Interviewer: What is the starting design, and how does it sit? The target is the phosphoserine phosphatase RsbU-like protein from Micrococcales, possibly just one domain of it: MTVDAVDRVRQSYRVAFLRYLPRREEAALLTGYDIGRAALKERVSVVALSAIHHEVLTEALLEDGADAAHTITSAEQFLAEVLAPFDLASGVVGDLAPKPGAAGR

The starting minibinder is: SSAAIKAKALAILRRFGDIIEIFKNRNSDDDDDDDDDDDDDGDDEEREFLKIAKEFIRSLRDVVDSD

Co-folded model of the target and the binder:
Amino acid sequence: MTVDAVDRVRQSYRVAFLRYLPRREEAALLTGYDIGRAALKERVSVVALSAIHHEVLTEALLEDGADAAHTITSAEQFLAEVLAPFDLASGVVGDLAPKPGAAGR
Amino acid sequence: SSAAIKAKALAILRRFGDIIEIFKNRNSDDDDDDDDDDDDDGDDEEREFLKIAKEFIRSLRDVVDSD
């Protein structure tokens, strides 16, 4: 577990999310995906990523003039992109369980 | 209204923050032994947390949709 990796991910997350908010540009989502890949590679947990998301979303909601509905829906879309590498990795690893009707878990 | 959405969202986020702290303490592998009867390993806990996180995300979405 590396605190330095968590701090680097947090910094990248905040910058990319705040860039995504104004116009929901695809390039910022791509950066979100890259952040997820980097976090996965450096073994930053989903709990740590969620703590980062919680911090960044709270800050964004508190900004002067923030549109709360826009901010929340943008945050949901951005987080989904950041977690996409984790979903892919989990799908590969999660295939160990028997399949008694639970499609894909 | 925007102010009402903000207030509800911040309350939900505060509760989510509390849950995050609980899981950080349960998953502090390094050492402590506060909860020494480890159930299995990190995979089950991560899966449990993802389910909870999705519920909190849904709660935030409901705040937006209901206002």
């Amino acid at each position: 577990m590396t605190v330095d990796a968590v701090d680097r991910v947090r910094q990248s997350y905040r910058v990319a999310f705040l860039r995504y908010l104004p116009r929901r540009e695809e390039a910022a989502l791509l950066t979100g995906y890259d952040i997820g890949r980097a976090a996965l590679k450096e073994r930053v947990s989903v709990v740590a990523l969620s703590a980062i998301h919680h911090e960044v979303l709270t800050e964004a909601l508190l900004e002067d003039g923030a549109d709360a509905a826009h901010t929340i829906t943008s945050a949901e879309q951005f987080l989904a992109e950041v977690l996409a590498p984790f979903d892919l990795a989990s799908g590969v690893v999660g295939d160990l369980a028997p399949k008694p009707g639970a499609a894909g878990r | 209204s925007s102010a009402a959405i903000k207030a509800k969202a911040l309350a939900i986020l505060r509760r989510f923050g509390d849950i995050i702290e609980i899981f950080k303490n349960r998953n502090s592998d390094d050492d402590d032994d506060d909860d020494d009867d480890d159930d299995d390993d990190g995979d089950d806990e991560e899966r449990e947390f993802l389910k909870i996180a999705k519920e909190f995300i849904r709660s935030l979405r409901d705040v937006v949709d209901s206002d």

Designer: Two helices, joined by an acidic loop, lie against the target's helices. The first runs from target Ala68 past Leu61 and His54 to Val47. The second covers target Val46, Leu79 and Ile72, and its Arg61 forms a salt bridge with target Glu76. Every structure and effect here comes from computer prediction, not measurement.

Interviewer: Take the binder edits Leu13Glu + Phe16Tyr + Arg61Tyr. Leu13 rests on target His54 and Leu57, Phe16 on target Ser50, and Arg61 makes that bridge.

Designer: Predicted binding is far weaker, with no reliable placement on the target. Burying a charge and losing the bridge could both be costly, but the edits can't be separated.

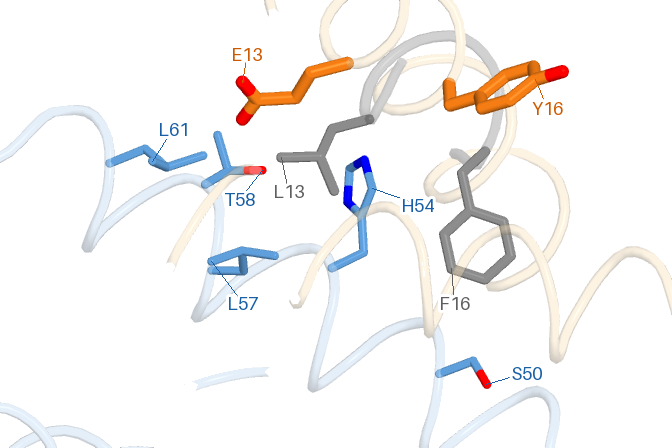
Phe16Tyr and Leu13Glu, overlaid on the starting pose near target Ser50, His54 and Leu57, with old side chains gray, new ones orange and target residues blue. Throughout, dashed lines are the polar contacts of just the one model drawn; some don't hold up in repeat predictions, and the text doesn't count them.

Interviewer: What about Leu13Phe + Arg14Lys? Arg14 only grazes target His54, beside Leu13.

Designer: That is expected to hurt badly, and the pose is again uncertain. Phenylalanine keeps the site hydrophobic, so its bulk may be the trouble.

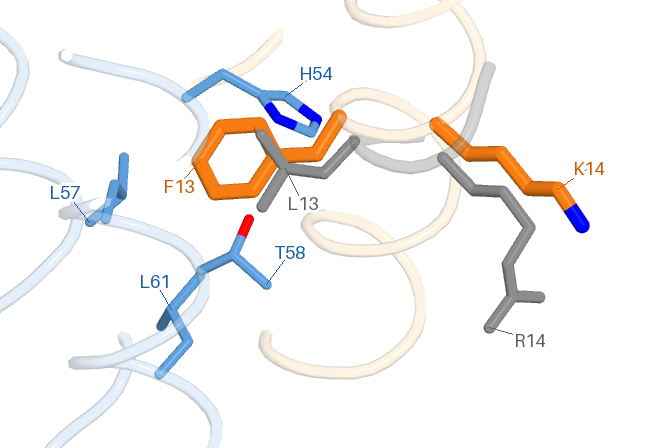
Leu13Phe and Arg14Lys near target His54, Leu57 and Thr58.

Interviewer: And Ile5Val + Lys6Glu + Leu60Ile? Ile5 sits on target Ala68, Lys6 brushes target Leu61, Glu63 and Ala68, and Leu60 brushes target Leu57 and Ile72.

Designer: This is expected to be a much weaker binder, with no trustworthy pose to inspect. Glu6 might repel target Glu63, and the two beta-branched replacements suit helices less well.

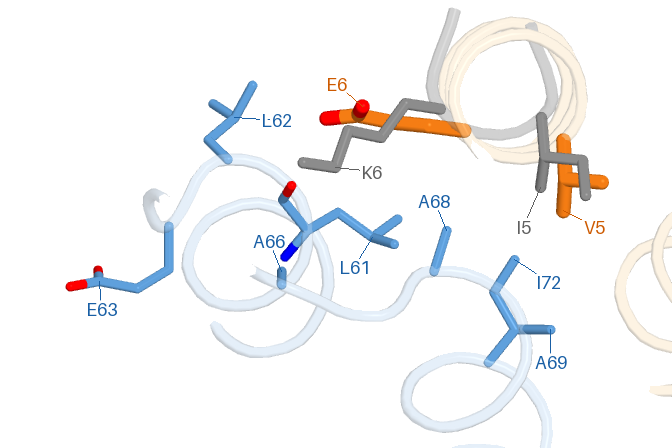
Lys6Glu and Ile5Val near target Leu61, Glu63 and Ala68.

Interviewer: How does Lys6Gln + Leu13Tyr fare, changing that light contact and the leucine on target His54 and Leu57?

Designer: Predicted binding is much weaker, and the binder finds no convincing position. Every mutant replacing Leu13 does this, suggesting a snug site for leucine, though each carries other edits.

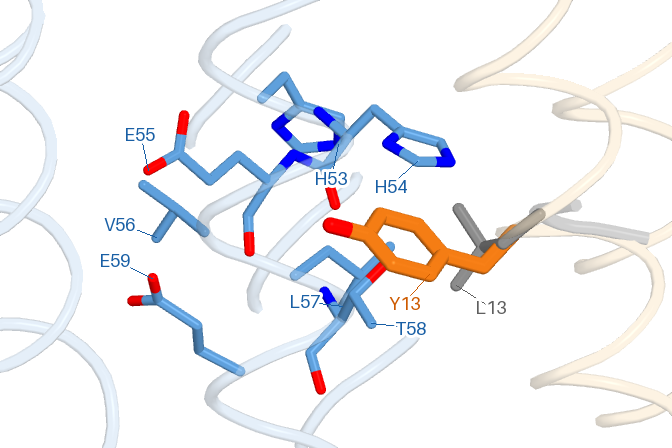
Leu13Tyr, overlaid on the starting pose near target His54, Leu57 and Thr58.

Interviewer: Consider Leu10Lys + Arg61Val. Leu10 lies against target Leu61 and Leu62, and Arg61 pairs with target Glu76.

Designer: It is expected to hurt. Lys10 merely grazes target Leu62, and Val61 touches target Glu76 but cannot pair with its charge. Either loss could explain it, so the start remains the working design.

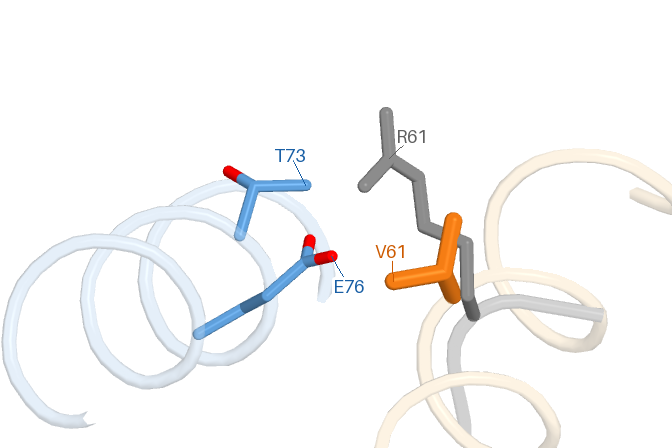
Arg61Val beside target Thr73 and Glu76.

Interviewer: What of Phe23Tyr + Lys54His? Phe23 contacts target Val47, while Lys54 has no lasting partner.

Designer: Predicted binding is far stronger, and this becomes the working design. Tyr23 stays on target Val47, and the binder's new His54 nestles against target Asp87 with a hydrogen bond. Binder Leu50 also reaches target Phe86, and binder Arg47 bonds to the backbone of target Ser90. Histidine, less flexible than lysine, may steady this end of the interface, although the tyrosine could contribute too.

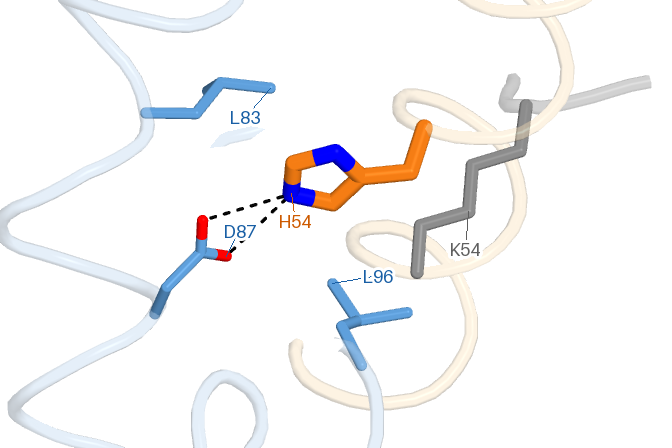
Lys54His near target Leu83, Asp87 and Leu96.

Interviewer: From there, Leu60Met + Asp67Asn? Leu60 now touches target Ile72 and Glu76, and the terminal Asp67 has no steady contact.

Designer: The pair is expected to help, and both edits are carried forward. Met60 rests on target Ile72, Asn67 stays free, and binder Leu13 picks up target Thr58. Flexible methionine may fit better, or shedding a negative charge may suit this acidic target. The contacts don't settle it.

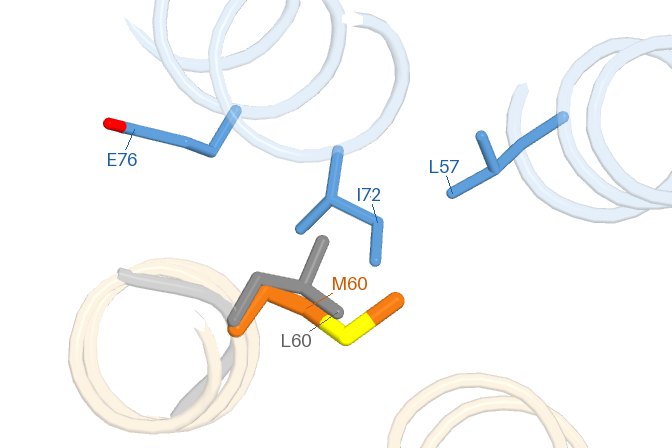
Leu60Met near target Leu57, Ile72 and Glu76.

Interviewer: Then Leu50Asn + Arg58Tyr + Met60Leu? Leu50 sits among target Val46, Leu83, Phe86, Asp87 and Val92. Arg58 is free, and Met60 touches target Ile72.

Designer: This mutant is expected to be a weaker binder. Asn50 keeps only target Val92, Leu60 makes just glancing contact, and binder His54 loses target Asp87. Tyr58 does reach target Pro98. A small polar group is probably ill suited to Leu50's greasy pocket, though undoing Met60 may matter too.

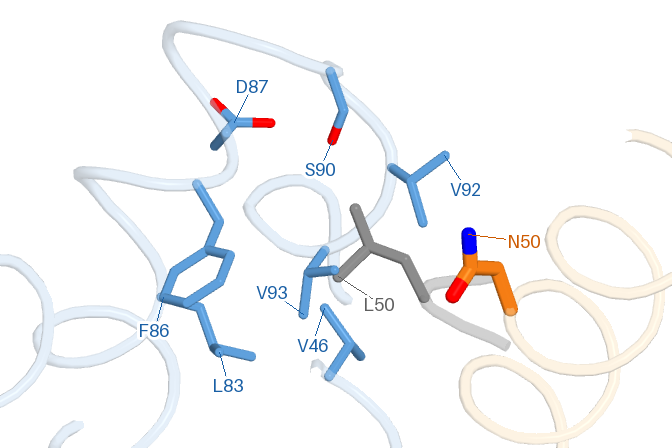
Leu50Asn among target Val46, Leu83, Phe86, Asp87 and Val92.

Interviewer: What about Ala9Gly + Ile57Met? Ala9 touches target Ile72, and Ile57 covers target Leu79 and Ala80.

Designer: Predicted binding is about the same, so neither is kept. Met57 adds target Glu76, while Gly9 nearly loses target Ile72. A small gain and loss may cancel, or both may be unimportant.

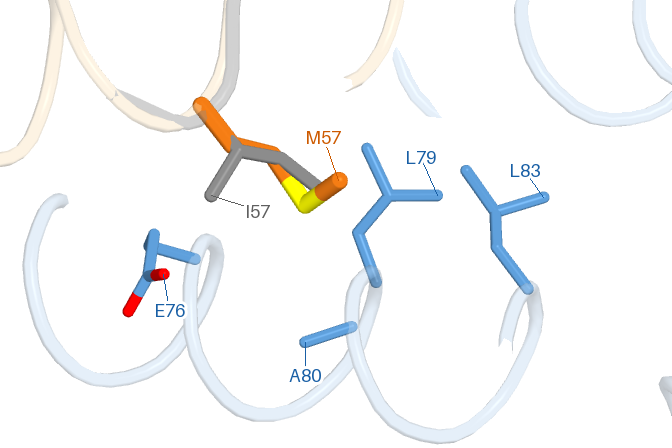
Ile57Met near target Glu76, Leu79 and Ala80.

Interviewer: And Asp31Arg + Ile57Met, pairing the same edit with one at a loop residue that has no target partner?

Designer: No real change is expected. Arg31 stays out of contact and Met57 again reaches target Glu76, which apparently adds little here.

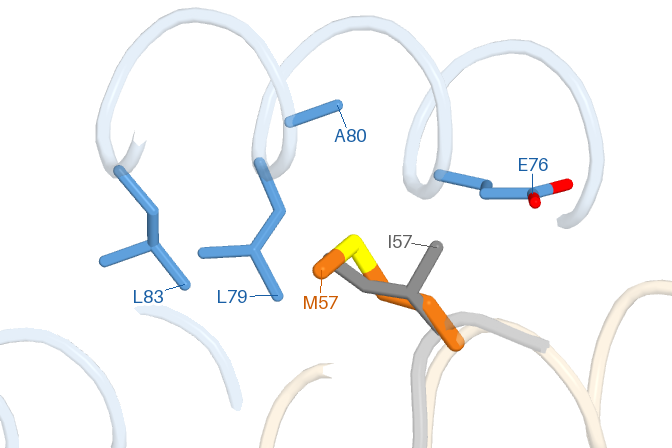
Ile57Met beside target Glu76, Leu79, Ala80 and Leu83.

Interviewer: How about Arg14Lys + Arg47Gly? Arg14 grazes target His54, and Arg47 bonds to the backbone of target Ser90.

Designer: Predicted binding holds level. Lys14 grazes the same residue and Gly47 loses the bond, so that bond looks dispensable. Tolerance of Lys14 here also points toward Leu13Phe as the earlier problem.

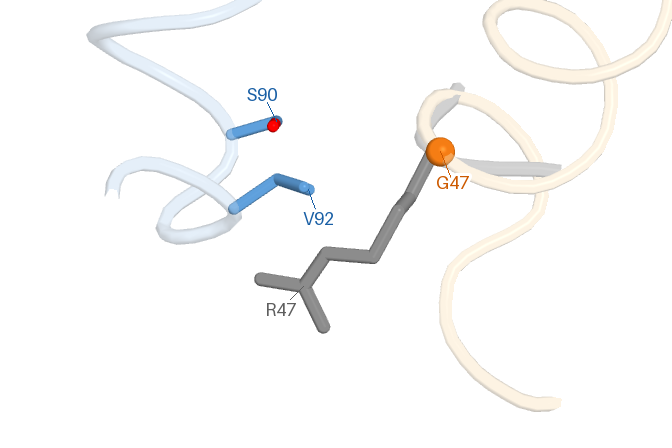
Arg47Gly near target Ser90 and Val92.

Interviewer: What happens with Glu46Arg + Ala53Gln? Glu46 leans on target Val46 and hydrogen-bonds to its backbone. Ala53 lightly touches target Val46, Ser50 and Leu83.

Designer: That is expected to hurt. Arg46 loses the bond and most of the packing. Gln53 bonds to target Ser50 and touches target Leu79, but binder Phe56 loses target His53, and binder Ile57 loses target Ala80. Glutamine may crowd the interface, or the lost bond may be responsible.

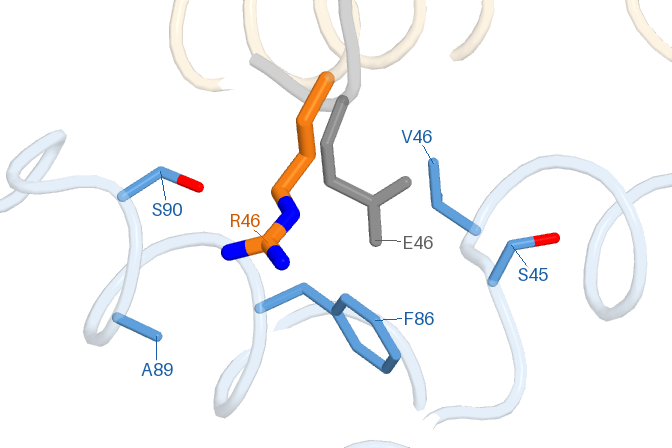
Glu46Arg near target Val46, Ala89 and Ser90.

Interviewer: And Ala9Gly + Phe49Met? Ala9 meets target Ile72, and Phe49 spans target Val46, Val47 and Ser50.

Designer: It is expected to bind about equally well. Gly9 again scarcely touches, while Met49 gives up the serine but keeps both valines. Covering those seems to matter more than having a ring.

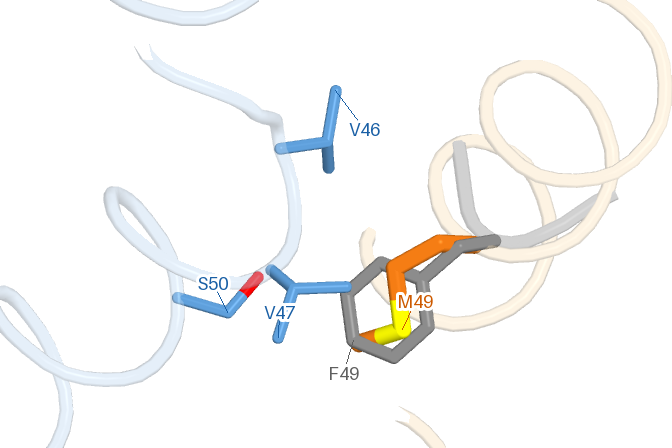
Phe49Met against target Val46, Val47 and Ser50.

Interviewer: Suppose it is Ser2Asn + Asp33Ala + Phe49Met. Ser2 brushes target Ala68, Asp33 is free in the loop, and Phe49 sits as before.

Designer: Predicted binding scarcely moves. Asn2 bonds to the backbone of target Ala66 and Ala68, Ala33 stays free, and Met49 holds the valines. Binder Leu10 loses target Leu61, which might offset the new bonds.

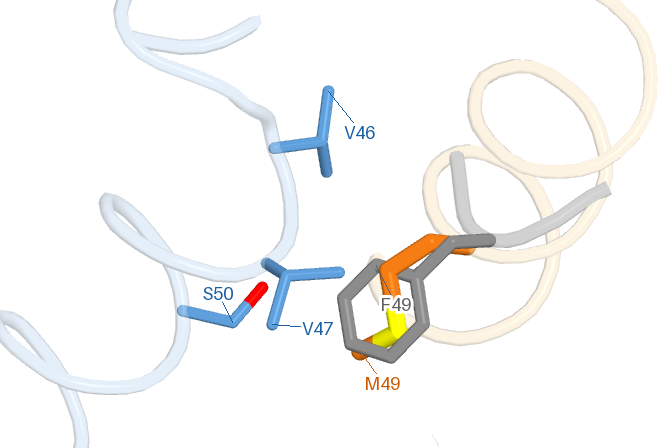
Phe49Met near target Val46, Val47 and Ser50.

Interviewer: What about Ser28Ala + Asp29Ala, at loop positions without steady target contacts?

Designer: That is expected to be neutral. Neither alanine engages the target, probably because this stretch lies clear of the interface.

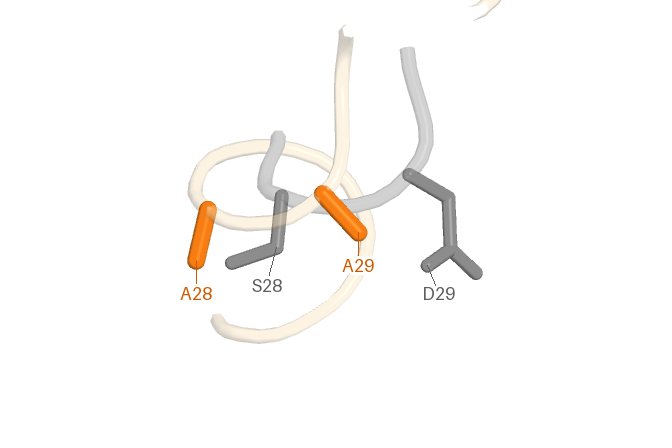
Ser28Ala and Asp29Ala, with no target residue close enough to draw.

Interviewer: And Ser2Asn + Glu46Asn + Ile57Met? The old residues respectively brush target Ala68, bond to target Val46, and cover target Leu79 and Ala80.

Designer: This is expected to be a stronger binder, and it becomes the working design. Asn2 and Met57 repeat their added contacts, Asn46 preserves the backbone bond and packing, and binder Glu45 reaches target Val47. Asparagine may supply that bond without the cost of partly burying a charge. Asn2 and Met57 appeared earlier in neutral mutants, which hints at Asn46, but the combination could be what counts.

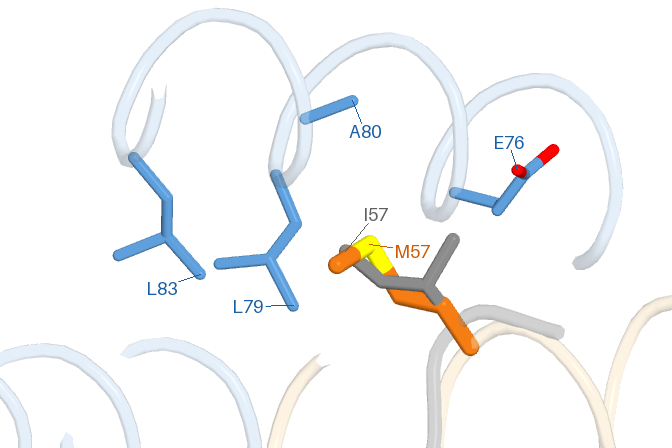
Ile57Met alongside target Glu76, Leu79 and Ala80.

Interviewer: On that background, Ser28Ala + Phe49Met? Ser28 is free, and Phe49 still spans target Val46, Val47 and Ser50.

Designer: Predicted binding is essentially unchanged, so the working design stays. Ala28 has no partner and Met49 again keeps the valines, consistent with either hydrophobic side chain serving.

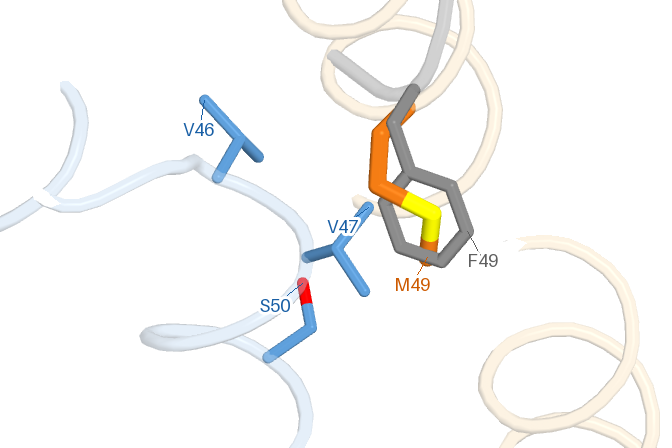
Phe49Met beside target Val46, Val47 and Ser50.

Interviewer: Which design comes out best overall?

Designer: The one carrying Ser2Asn + Phe23Tyr + Glu46Asn + Lys54His + Ile57Met + Leu60Met + Asp67Asn. Its interface is modelled with confidence, and predicted binding is far stronger than at the start.

Its sequence is: SNAAIKAKALAILRRFGDIIEIYKNRNSDDDDDDDDDDDDDGDDENREFLKIAHEFMRSMRDVVDSN

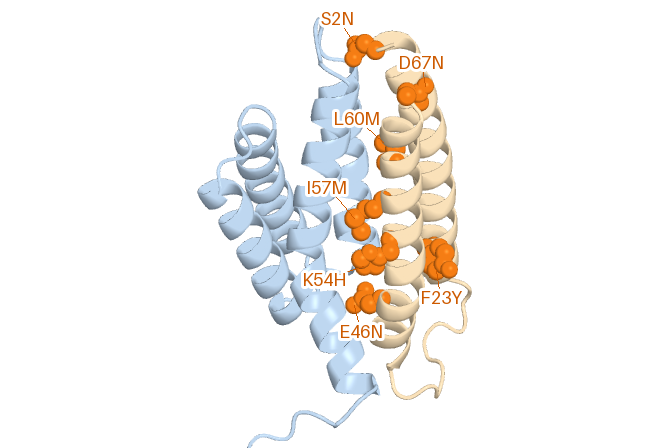
The final complex, with the target pale blue, the binder pale orange and side chains that differ from the start as orange spheres.

Interviewer: So what does this target want from a binder?

Designer: The predictions favor a hydrophobic face on both helices. On the first, that means Leu10 against target Leu61 and Leu62, and Leu13 against target His54 and Leu57. On the second, it means Leu50 in the pocket around target Leu83 and Phe86, and Met60 on target Ile72. Binder position 49 takes phenylalanine or methionine, and position 57 isoleucine or methionine.

Around that face they favor well-placed polar partners: binder His54 for target Asp87, Arg61 for target Glu76, and Asn46 for the backbone of target Val46. Tyr23 on target Val47 accompanies the largest gain, while the loop edits tried make little difference.

They disfavor charged or aromatic residues at binder position 13, polar ones at 10 and 50, valine or tyrosine at 61, and Arg46 together with Gln53. Since the edits always come in groups, these preferences remain inferences.